Side-Chain Swaps in a Nanobody Against a Thalassobacter Glyoxalase

The starting design was a 116-residue nanobody modelled against a glyoxalase from Thalassobacter. Its CDR2 and neighbouring framework lay over an exposed target loop, CDR1 reached a stretch of mostly nonpolar residues, and CDR3 sat between them. All structures and binding effects described here are computational predictions, not measurements.

Target sequence: MTFIPGTILWTELMTSDPHAAAAYYNRTAGWTVEEVDMGTGPYHVARIGDTMVAGIMGMPEGMEDVEPYWLSYIGVQDVDATAAEAEAAGATIIQPPFEVQGVGRMTILKDPFGAQIAYMTPSG

Starting nanobody: EVQLVESGGGQVETGGSLRLSCQASGSISFFQFVAWFRQRPGKEREFVATIFSGDDKTTYGSSVKGRFTISRDNAKSTVYLQMNSLKPEDTAVYYCYARVAMFASWGQGTQVTVSS

The predicted pose of the binder on its target:
Amino acid sequence: MTFIPGTILWTELMTSDPHAAAAYYNRTAGWTVEEVDMGTGPYHVARIGDTMVAGIMGMPEGMEDVEPYWLSYIGVQDVDATAAEAEAAGATIIQPPFEVQGVGRMTILKDPFGAQIAYMTPSG
Amino acid sequence: EVQLVESGGGQVETGGSLRLSCQASGSISFFQFVAWFRQRPGKEREFVATIFSGDDKTTYGSSVKGRFTISRDNAKSTVYLQMNSLKPEDTAVYYCYARVAMFASWGQGTQVTVSS
């Protein structure tokens, strides 16, 4: 897959009500949402036409008072090198680089300003 | 891969205390959040407590707030549930749940039995 390093390649919402979120973003952004089976629970893929634009993931029932959050993925050539450089620059590692078959290699950090962000090297 | 193992369950008298542990192993040992759930006899699984890794923010179910405390030890990849002032209605199988990005896992559960 060709990509421009440094751009956001994917973003996803974690929320206790993914169906309500899908309806909301359909109304406000025109997203059409399809549920797919990720083996660990349902994942909702949002599209504009044939273009995948974002993901939406649910939380287990009972977590309605837990705040939802977005997680964005910045595309980089070498996520292992990026994670090391980010940590040296003051980031906190949340999840060290790991492989996701069929997707790529990714890491999740808290930047020095307190915000969560992911980096990924896409596969193929 | 995510592997979670709960421990610390057992039998205790009303008013007693137990501390549950949820230890992560495998290739993924850091999480965006970890939560405890329980399943009481004949009931559906219900939320107990959660802790987020970024700011250590915690949230508790109303039936346990003030009695249970969730905490974590990143060096041991372990999350704890301190359960005080236990009541017979706290009798349940307790499960931990952990999430990182699109991955989530449940532990196998540990039994807590609170006798009158």
């Amino acid at each position: 897959m060709t990509f421009i390093p440094g751009t956001i390649l994917w973003t996803e919402l974690m929320t206790s009500d993914p169906h309500a979120a899908a309806a909301y973003y359909n109304r406000t952004a025109g997203w059409t949402v399809e549920e797919v089976d990720m083996g660990t629970g349902p994942y909702h893929v949002a599209r504009i036409g044939d273009t995948m634009v974002a993901g939406i993931m649910g939380m287990p029932e009972g977590m309605e008072d837990v705040e939802p959050y977005w997680l964005s993925y910045i595309g980089v050539q070498d996520v292992d090198a990026t994670a090391a450089e980010a940590e040296a620059a003051g980031a906190t590692i949340i999840q060290p680089p790991f492989e996701v078959q069929g997707v790529g290699r990714m890491t999740i950090l808290k930047d020095p300003f307190g915000a969560q962000i992911a980096y990924m090297t896409p596969s193929g | 891969e995510v592997q979670l193992v709960e421990s610390g369950g057992g039998q205790v008298e009303t008013g007693g205390s137990l501390r549950l542990s949820c230890q992560a192993s495998g290739s993924i040992s850091f999480f965006q959040f970890v939560a405890w759930f329980r399943q009481r006899p004949g009931k559906e699984r219900e939320f107990v407590a959660t802790i987020f890794s970024g700011d250590d923010k915690t949230t508790y179910g109303s039936s346990v707030k003030g009695r249970f405390t969730i905490s974590r030890d990143n060096a041991k990849s372990t999350v704890y549930l301190q359960m005080n002032s236990l009541k017979p209605e706290d009798t349940a199988v307790y499960y931990c749940y952990a999430r990182v990005a699109m991955f989530a896992s449940w532990g196998q559960g540990t039994q807590v039995t609170v006798s009158s």

Residues are numbered sequentially along each chain, not by an antibody scheme. The binder's F33, F37, F47, T50, F52 and W106 covered the target's P60, M63 and V66, while its I28 and F30 met the target's I94 to F98. Each design was made from the incumbent, the best design so far, and ranked against it. Swaps always refer to binder positions.

The first design swapped G to R at position 54 in CDR2, where glycine made a backbone hydrogen bond to the target's K110. It ranked far better and became the incumbent. Arginine kept that bond and also lay against the target's K110 and Q116. Its long side chain probably covered surface that glycine left bare, outweighing any repulsion from the lysine.

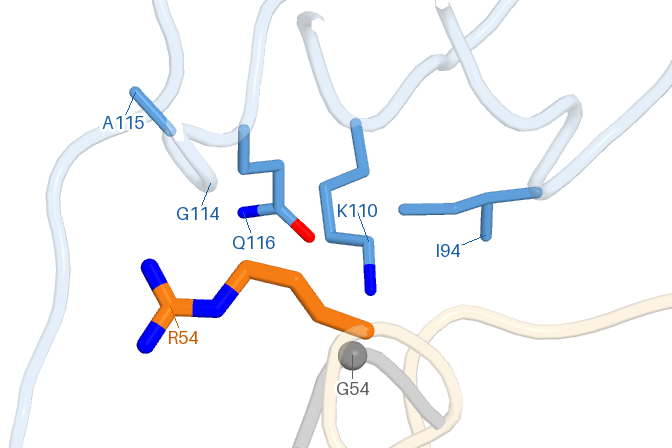
G to R at position 54 near the target's K110 and Q116, with the old residue gray, the new one orange and target residues blue. Dashes in these pictures mark polar contacts in a single prediction; the text counts only contacts that most of the models share.

Next came A to Y at position 101 in CDR3. Alanine only grazed a pocket formed by the target's E12, M57, Y73, M106 and I108. The design ranked far worse. Tyrosine did contact the target's Y73, F98, M106 and I108 and bonded to the backbone of T107, but the binder's Q32 lost its hydrogen bond to the target's Q116. The ring may have fitted only by displacing the rest of the interface.

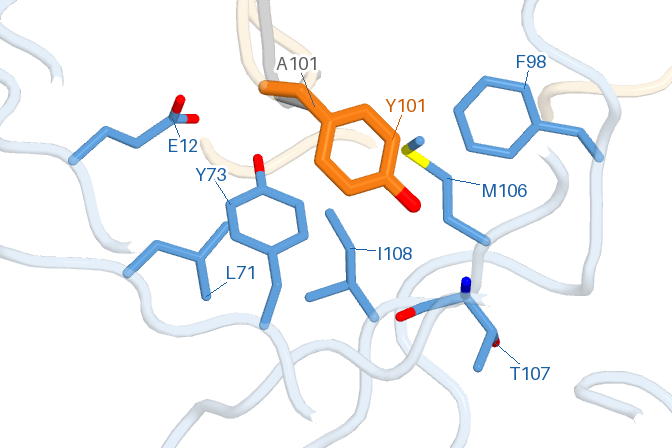
A to Y at position 101, with the target's Y73, F98, M106 and I108.

The neighbouring methionine rested on the target's Y43 and made a backbone hydrogen bond to T40. Swapping M to Y at position 102 gave a design that ranked far worse. The complex could not be modelled with confidence, so no contacts explain the result, though a rigid ring with a polar tip may have been hard to accommodate.

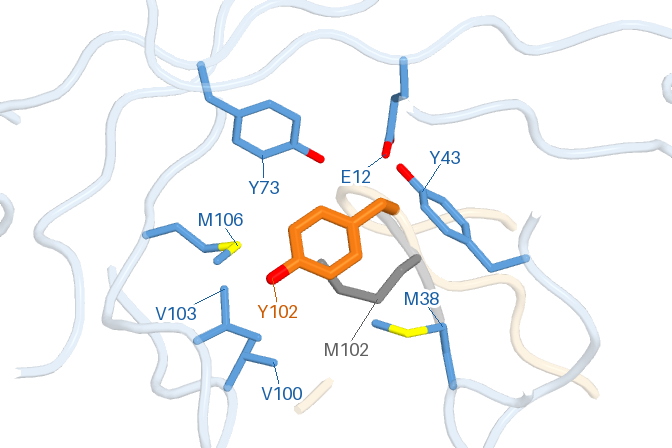
M to Y at position 102, with the target's M38, Y43 and Y73.

In CDR2, F to P at position 52 replaced a ring that lay across the target's V66 and Y69. This ranked far worse. Proline made no consistent contact, and the binder's R54 slipped off the side of the target's K110. Losing the aromatic surface and constraining the backbone probably both hurt.

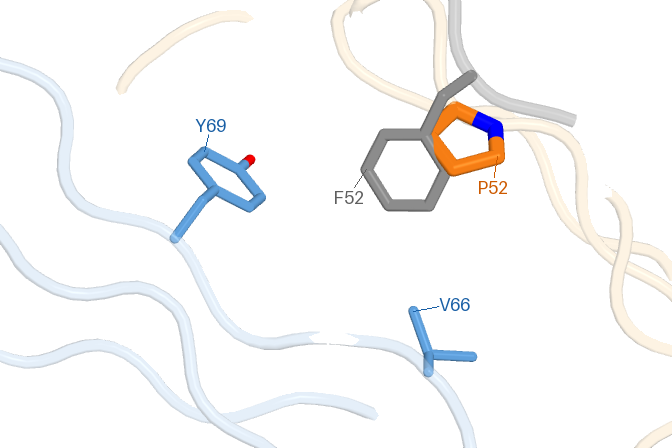
F to P at position 52, with the target's V66 and Y69.

Another design swapped T to P at position 50, where threonine nestled against the target's M63 and V66. It ranked far worse, and its placement on the target was uncertain. Position 50 lies in a strand, which proline, lacking a backbone NH, may have disrupted.

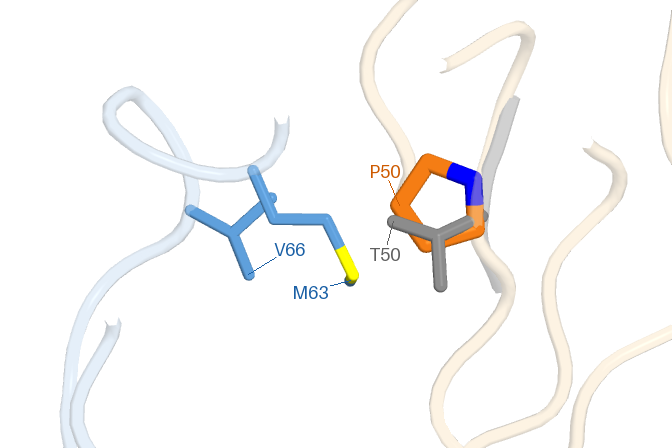
T to P at position 50, overlaid on the incumbent's pose beside the target's M63 and V66.

The same threonine, still touching the target's M63 and V66, was then swapped T to Y at position 50. Again the design ranked far worse. Tyrosine reached both residues, but the binder's T59 left the target's V66, and hydrogen bonds to the target's Q116 and T40 disappeared. The space seemed to suit a compact side chain.

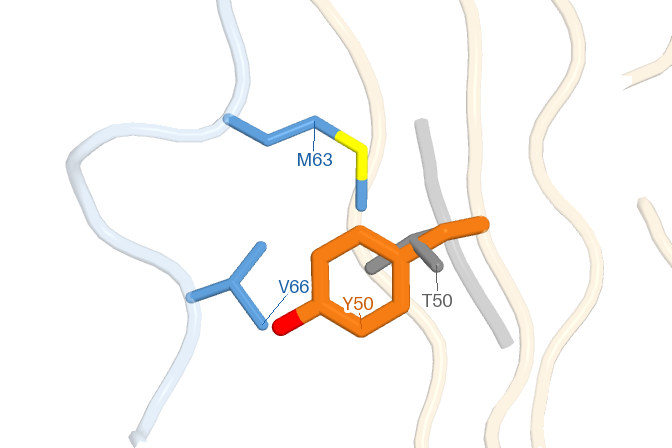
T to Y at position 50, with the target's M63 and V66.

Two swaps then came together, K to Y at position 57 and R to E at position 99. The CDR2 lysine had formed a salt bridge with the target's E67, and the CDR3 arginine lay against the target's M14. The pair ranked far worse. Tyrosine found no lasting partner, while glutamate touched the target's M57. The broken salt bridge or an acid among methionines could have been responsible, and this design could not separate them.

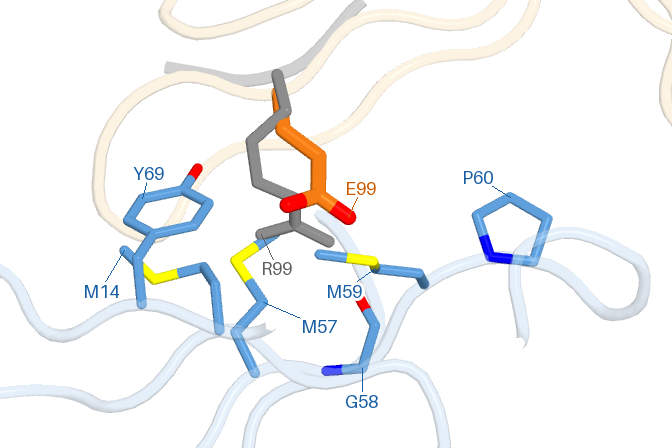
R to E at position 99, with the target's M14, M57 and Y69.

A single swap, R to M at position 99, again replaced the arginine beside the target's M14. It ranked worse. Methionine touched both M14 and M57 of the target, but the binder's Q32 lost its bond to the target's Q116. Matching a greasy patch with a greasy side chain was apparently not enough.

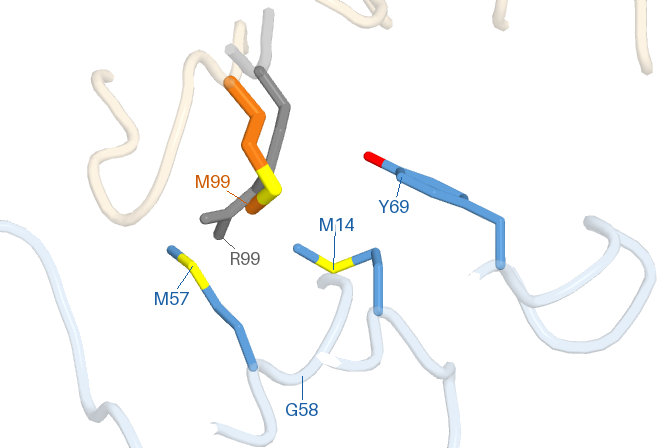
R to M at position 99, with the target's M14 and M57.

The following design combined F to S at position 33 with F to L at position 52. The CDR1 ring had covered the target's M63 and Y69, and the CDR2 ring its V66 and Y69. Together the swaps ranked far worse. Serine held no stable contact and leucine merely brushed the target's V66. Stripping both rings from around the target's Y69 was the likely cause, though neither swap's share was isolated.

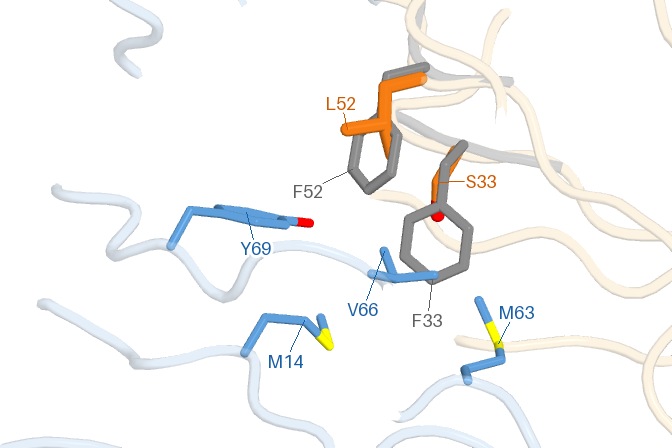
F to S at position 33 and F to L at position 52, with the target's M63, V66 and Y69.

With F to Q at position 52, the ring on the target's V66 and Y69 gave way to an amide. The result ranked far worse. Glutamine reached V66 but not Y69, and the binder's F33 also lost touch with that tyrosine. Every replacement at position 52 had given up the Y69 contact, suggesting that a broad aromatic face was needed to span both target residues.

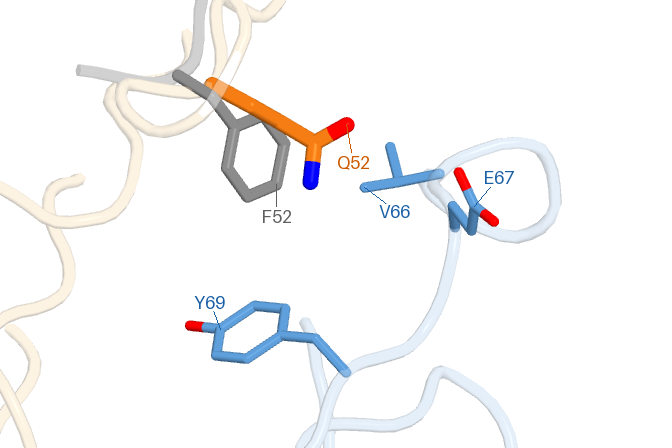
F to Q at position 52, with the target's V66, E67 and Y69.

Back in CDR3, V to N at position 100 changed a valine that leaned on the target's Q95. This design ranked far worse. Asparagine hydrogen-bonded to Q95 and touched the target's F98, but the binder's F30 lost a backbone bond to Q95 and its Q32 switched from the target's Q116 to Y69. The new bond probably did not repay those losses or the cost of burying an amide.

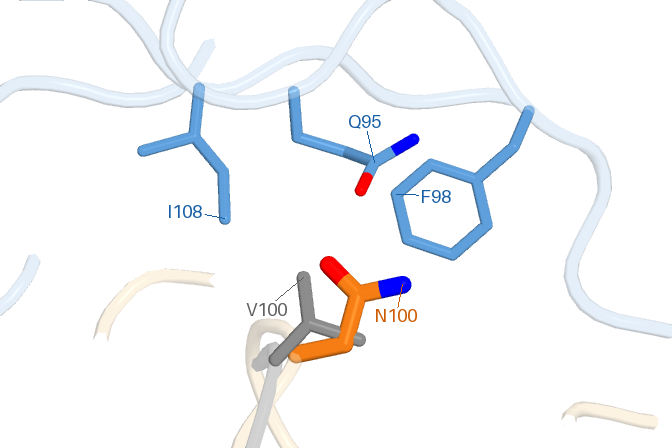
V to N at position 100, with the target's Q95, F98 and I108.

In CDR1, S to H at position 29 replaced a serine that hardly reached the target's Q95. The design ranked better and became the incumbent, now carrying H29 and R54. Histidine made equally faint contact with the target's Q95, so the contacts did not explain the gain.

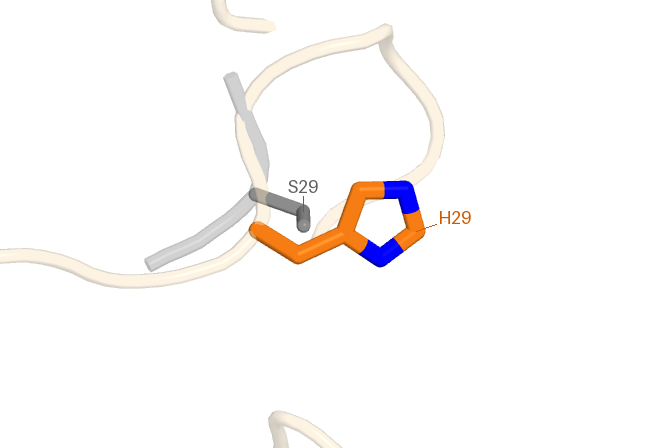
S to H at position 29, with no target residue near enough to be drawn.

The next swap was M to F at position 102, where methionine touched the target's Y43 and bonded through its backbone to T40. It ranked about the same, and the incumbent stayed. Phenylalanine kept both interactions and added the target's M38 and V100. Since this ring was tolerated, tyrosine's hydroxyl was the likelier problem earlier, although that design had lacked H29.

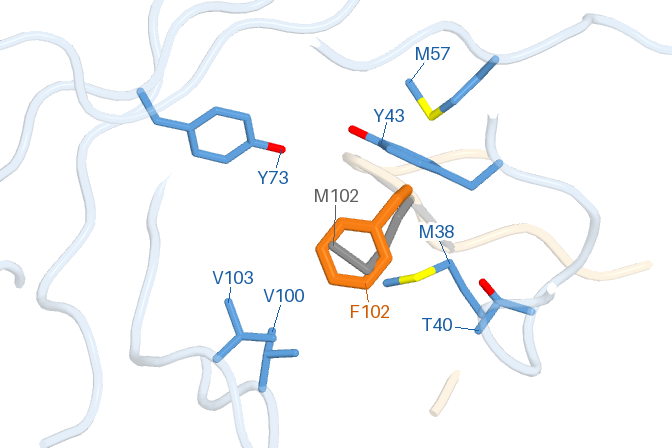
M to F at position 102, with the target's M38, T40 and Y43.

One design paired I to F at position 28 with Y to W at position 97. The CDR1 isoleucine had rested on the target's F98, and the CDR3 tyrosine on its P60. The combination ranked far worse and yielded no reliable model of the complex. Either larger side chain might have crowded a spot that was already filled.

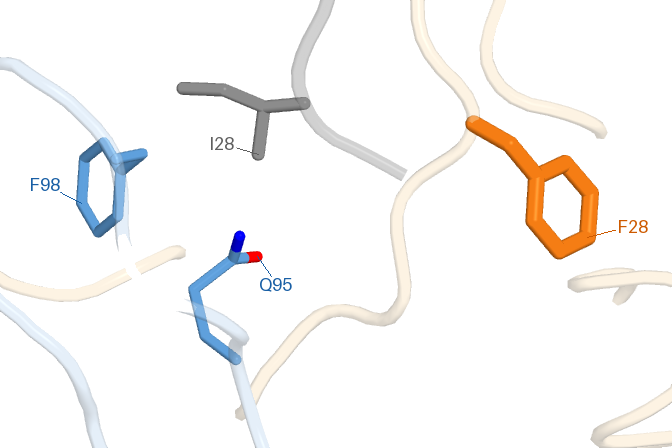
I to F at position 28, overlaid on the incumbent's pose beside the target's Q95 and F98.

R to Q at position 54 replaced the arginine that bonded through its backbone to the target's K110 and lay along K110 and Q116. This ranked worse. Glutamine retained both interactions with K110 and bonded to the backbone of the target's G114, but no longer touched Q116. Glycine had also missed that residue, so arginine's reach was probably its advantage.

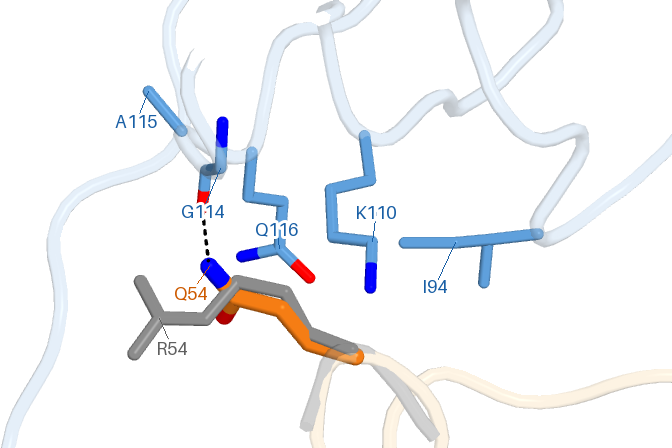
R to Q at position 54, with the target's K110, G114 and Q116.

Then F to H at position 33 was made alongside A to E at position 104. The phenylalanine had covered the target's M63 and Y69, while the CDR3 alanine just skimmed its T40. The design ranked far worse. Histidine only grazed M63 and Y69, and glutamate gained nothing at T40. A smaller, more polar ring plausibly weakened the nonpolar contact, but the added charge could also have contributed.

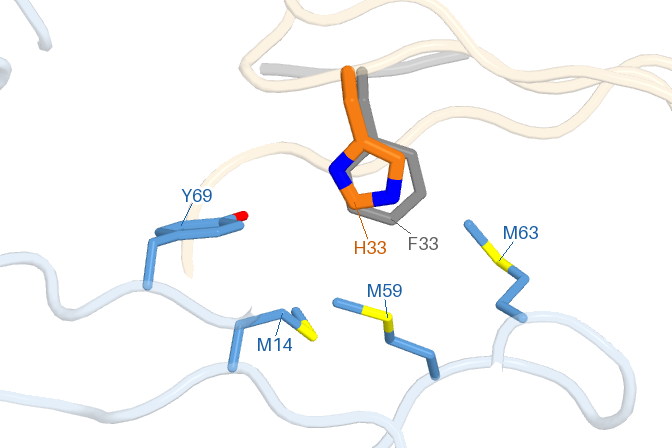
F to H at position 33, with the target's M14, M63 and Y69.

The arginine on the target's M14 was next swapped R to P at position 99. That ranked far worse. Proline still touched M14, but the binder's F30 came away from the target's Q95 and P96, and its Q32 from the target's I108. A constraint at the base of CDR3 may have shifted how neighbouring CDR1 sat.

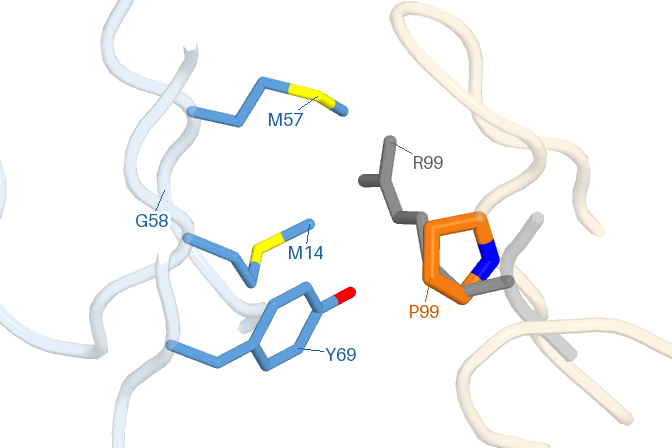
R to P at position 99, with the target's M14, M57 and Y69.

Another pair joined F to L at position 30 with R to S at position 99. The CDR1 phenylalanine had lain on the target's Q95 and P96, and the arginine on its M14. This design ranked better and became the incumbent. Serine only lightly touched the target's M14, M57 and Y69. The binder's S27, H29 and L30 now made backbone hydrogen bonds to the target's Q95, and H29 settled onto its P96. Smaller side chains may have let CDR1 sit closer, but neither swap was tried alone, so the credit belonged to the pair.

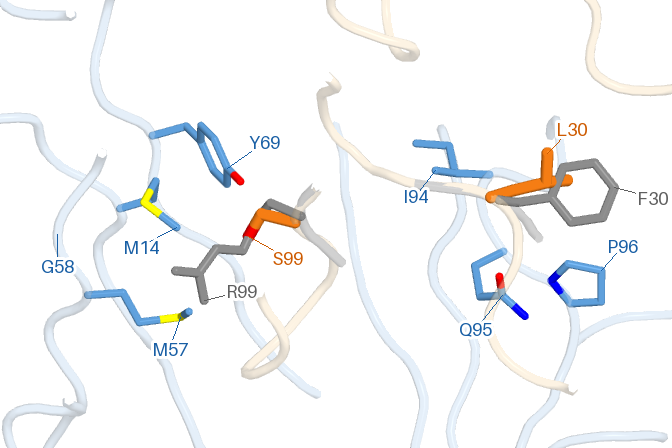
F to L at position 30 and R to S at position 99, with the target's M14, M57, Q95 and P96.

That design was the best overall, carrying H29, L30, R54 and S99. It ranked far better than the start, and its interface was predicted with confidence.

Final nanobody: EVQLVESGGGQVETGGSLRLSCQASGSIHLFQFVAWFRQRPGKEREFVATIFSRDDKTTYGSSVKGRFTISRDNAKSTVYLQMNSLKPEDTAVYYCYASVAMFASWGQGTQVTVSS

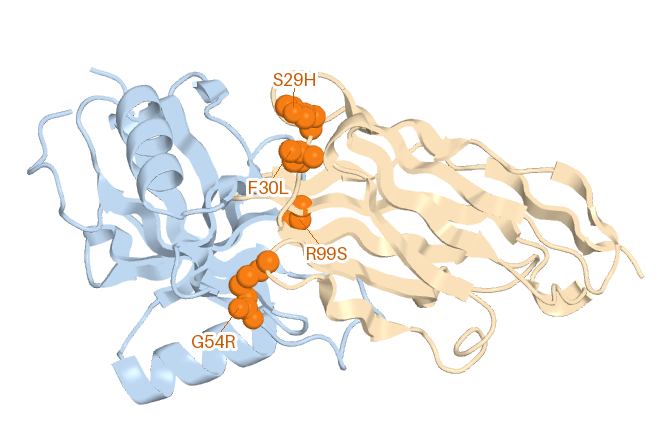
The whole final complex, with the target pale blue, the binder pale orange and side chains that differ from the start as orange spheres.

For this target, the predictions favor a nonpolar cover over its P60, M63, V66 and Y69. On the binder, that means phenylalanine at 52 and probably 33, a compact threonine at 50, and the surrounding F37, F47, Y97 and W106 left in place. They favor a long arginine at 54 reaching the target's K110 and Q116. The binder's Q32 bond to Q116 was lost in many worse designs, and its K57 salt bridge to the target's E67 also looks worth keeping.

In CDR1, the predictions favor the binder's I28 on the target's F98 and a backbone close to the target's Q95, as seen with histidine at 29 and with leucine at 30 paired with serine at 99. In CDR3, they favor valine at 100, a small residue at 101, and methionine or phenylalanine at 102. They disfavor proline at 50, 52 and 99, tyrosine at 50, 101 and 102, methionine at 99, and amides at 52 and 100. Extra contacts at one position did not improve the predicted binding when they came at the expense of existing ones elsewhere.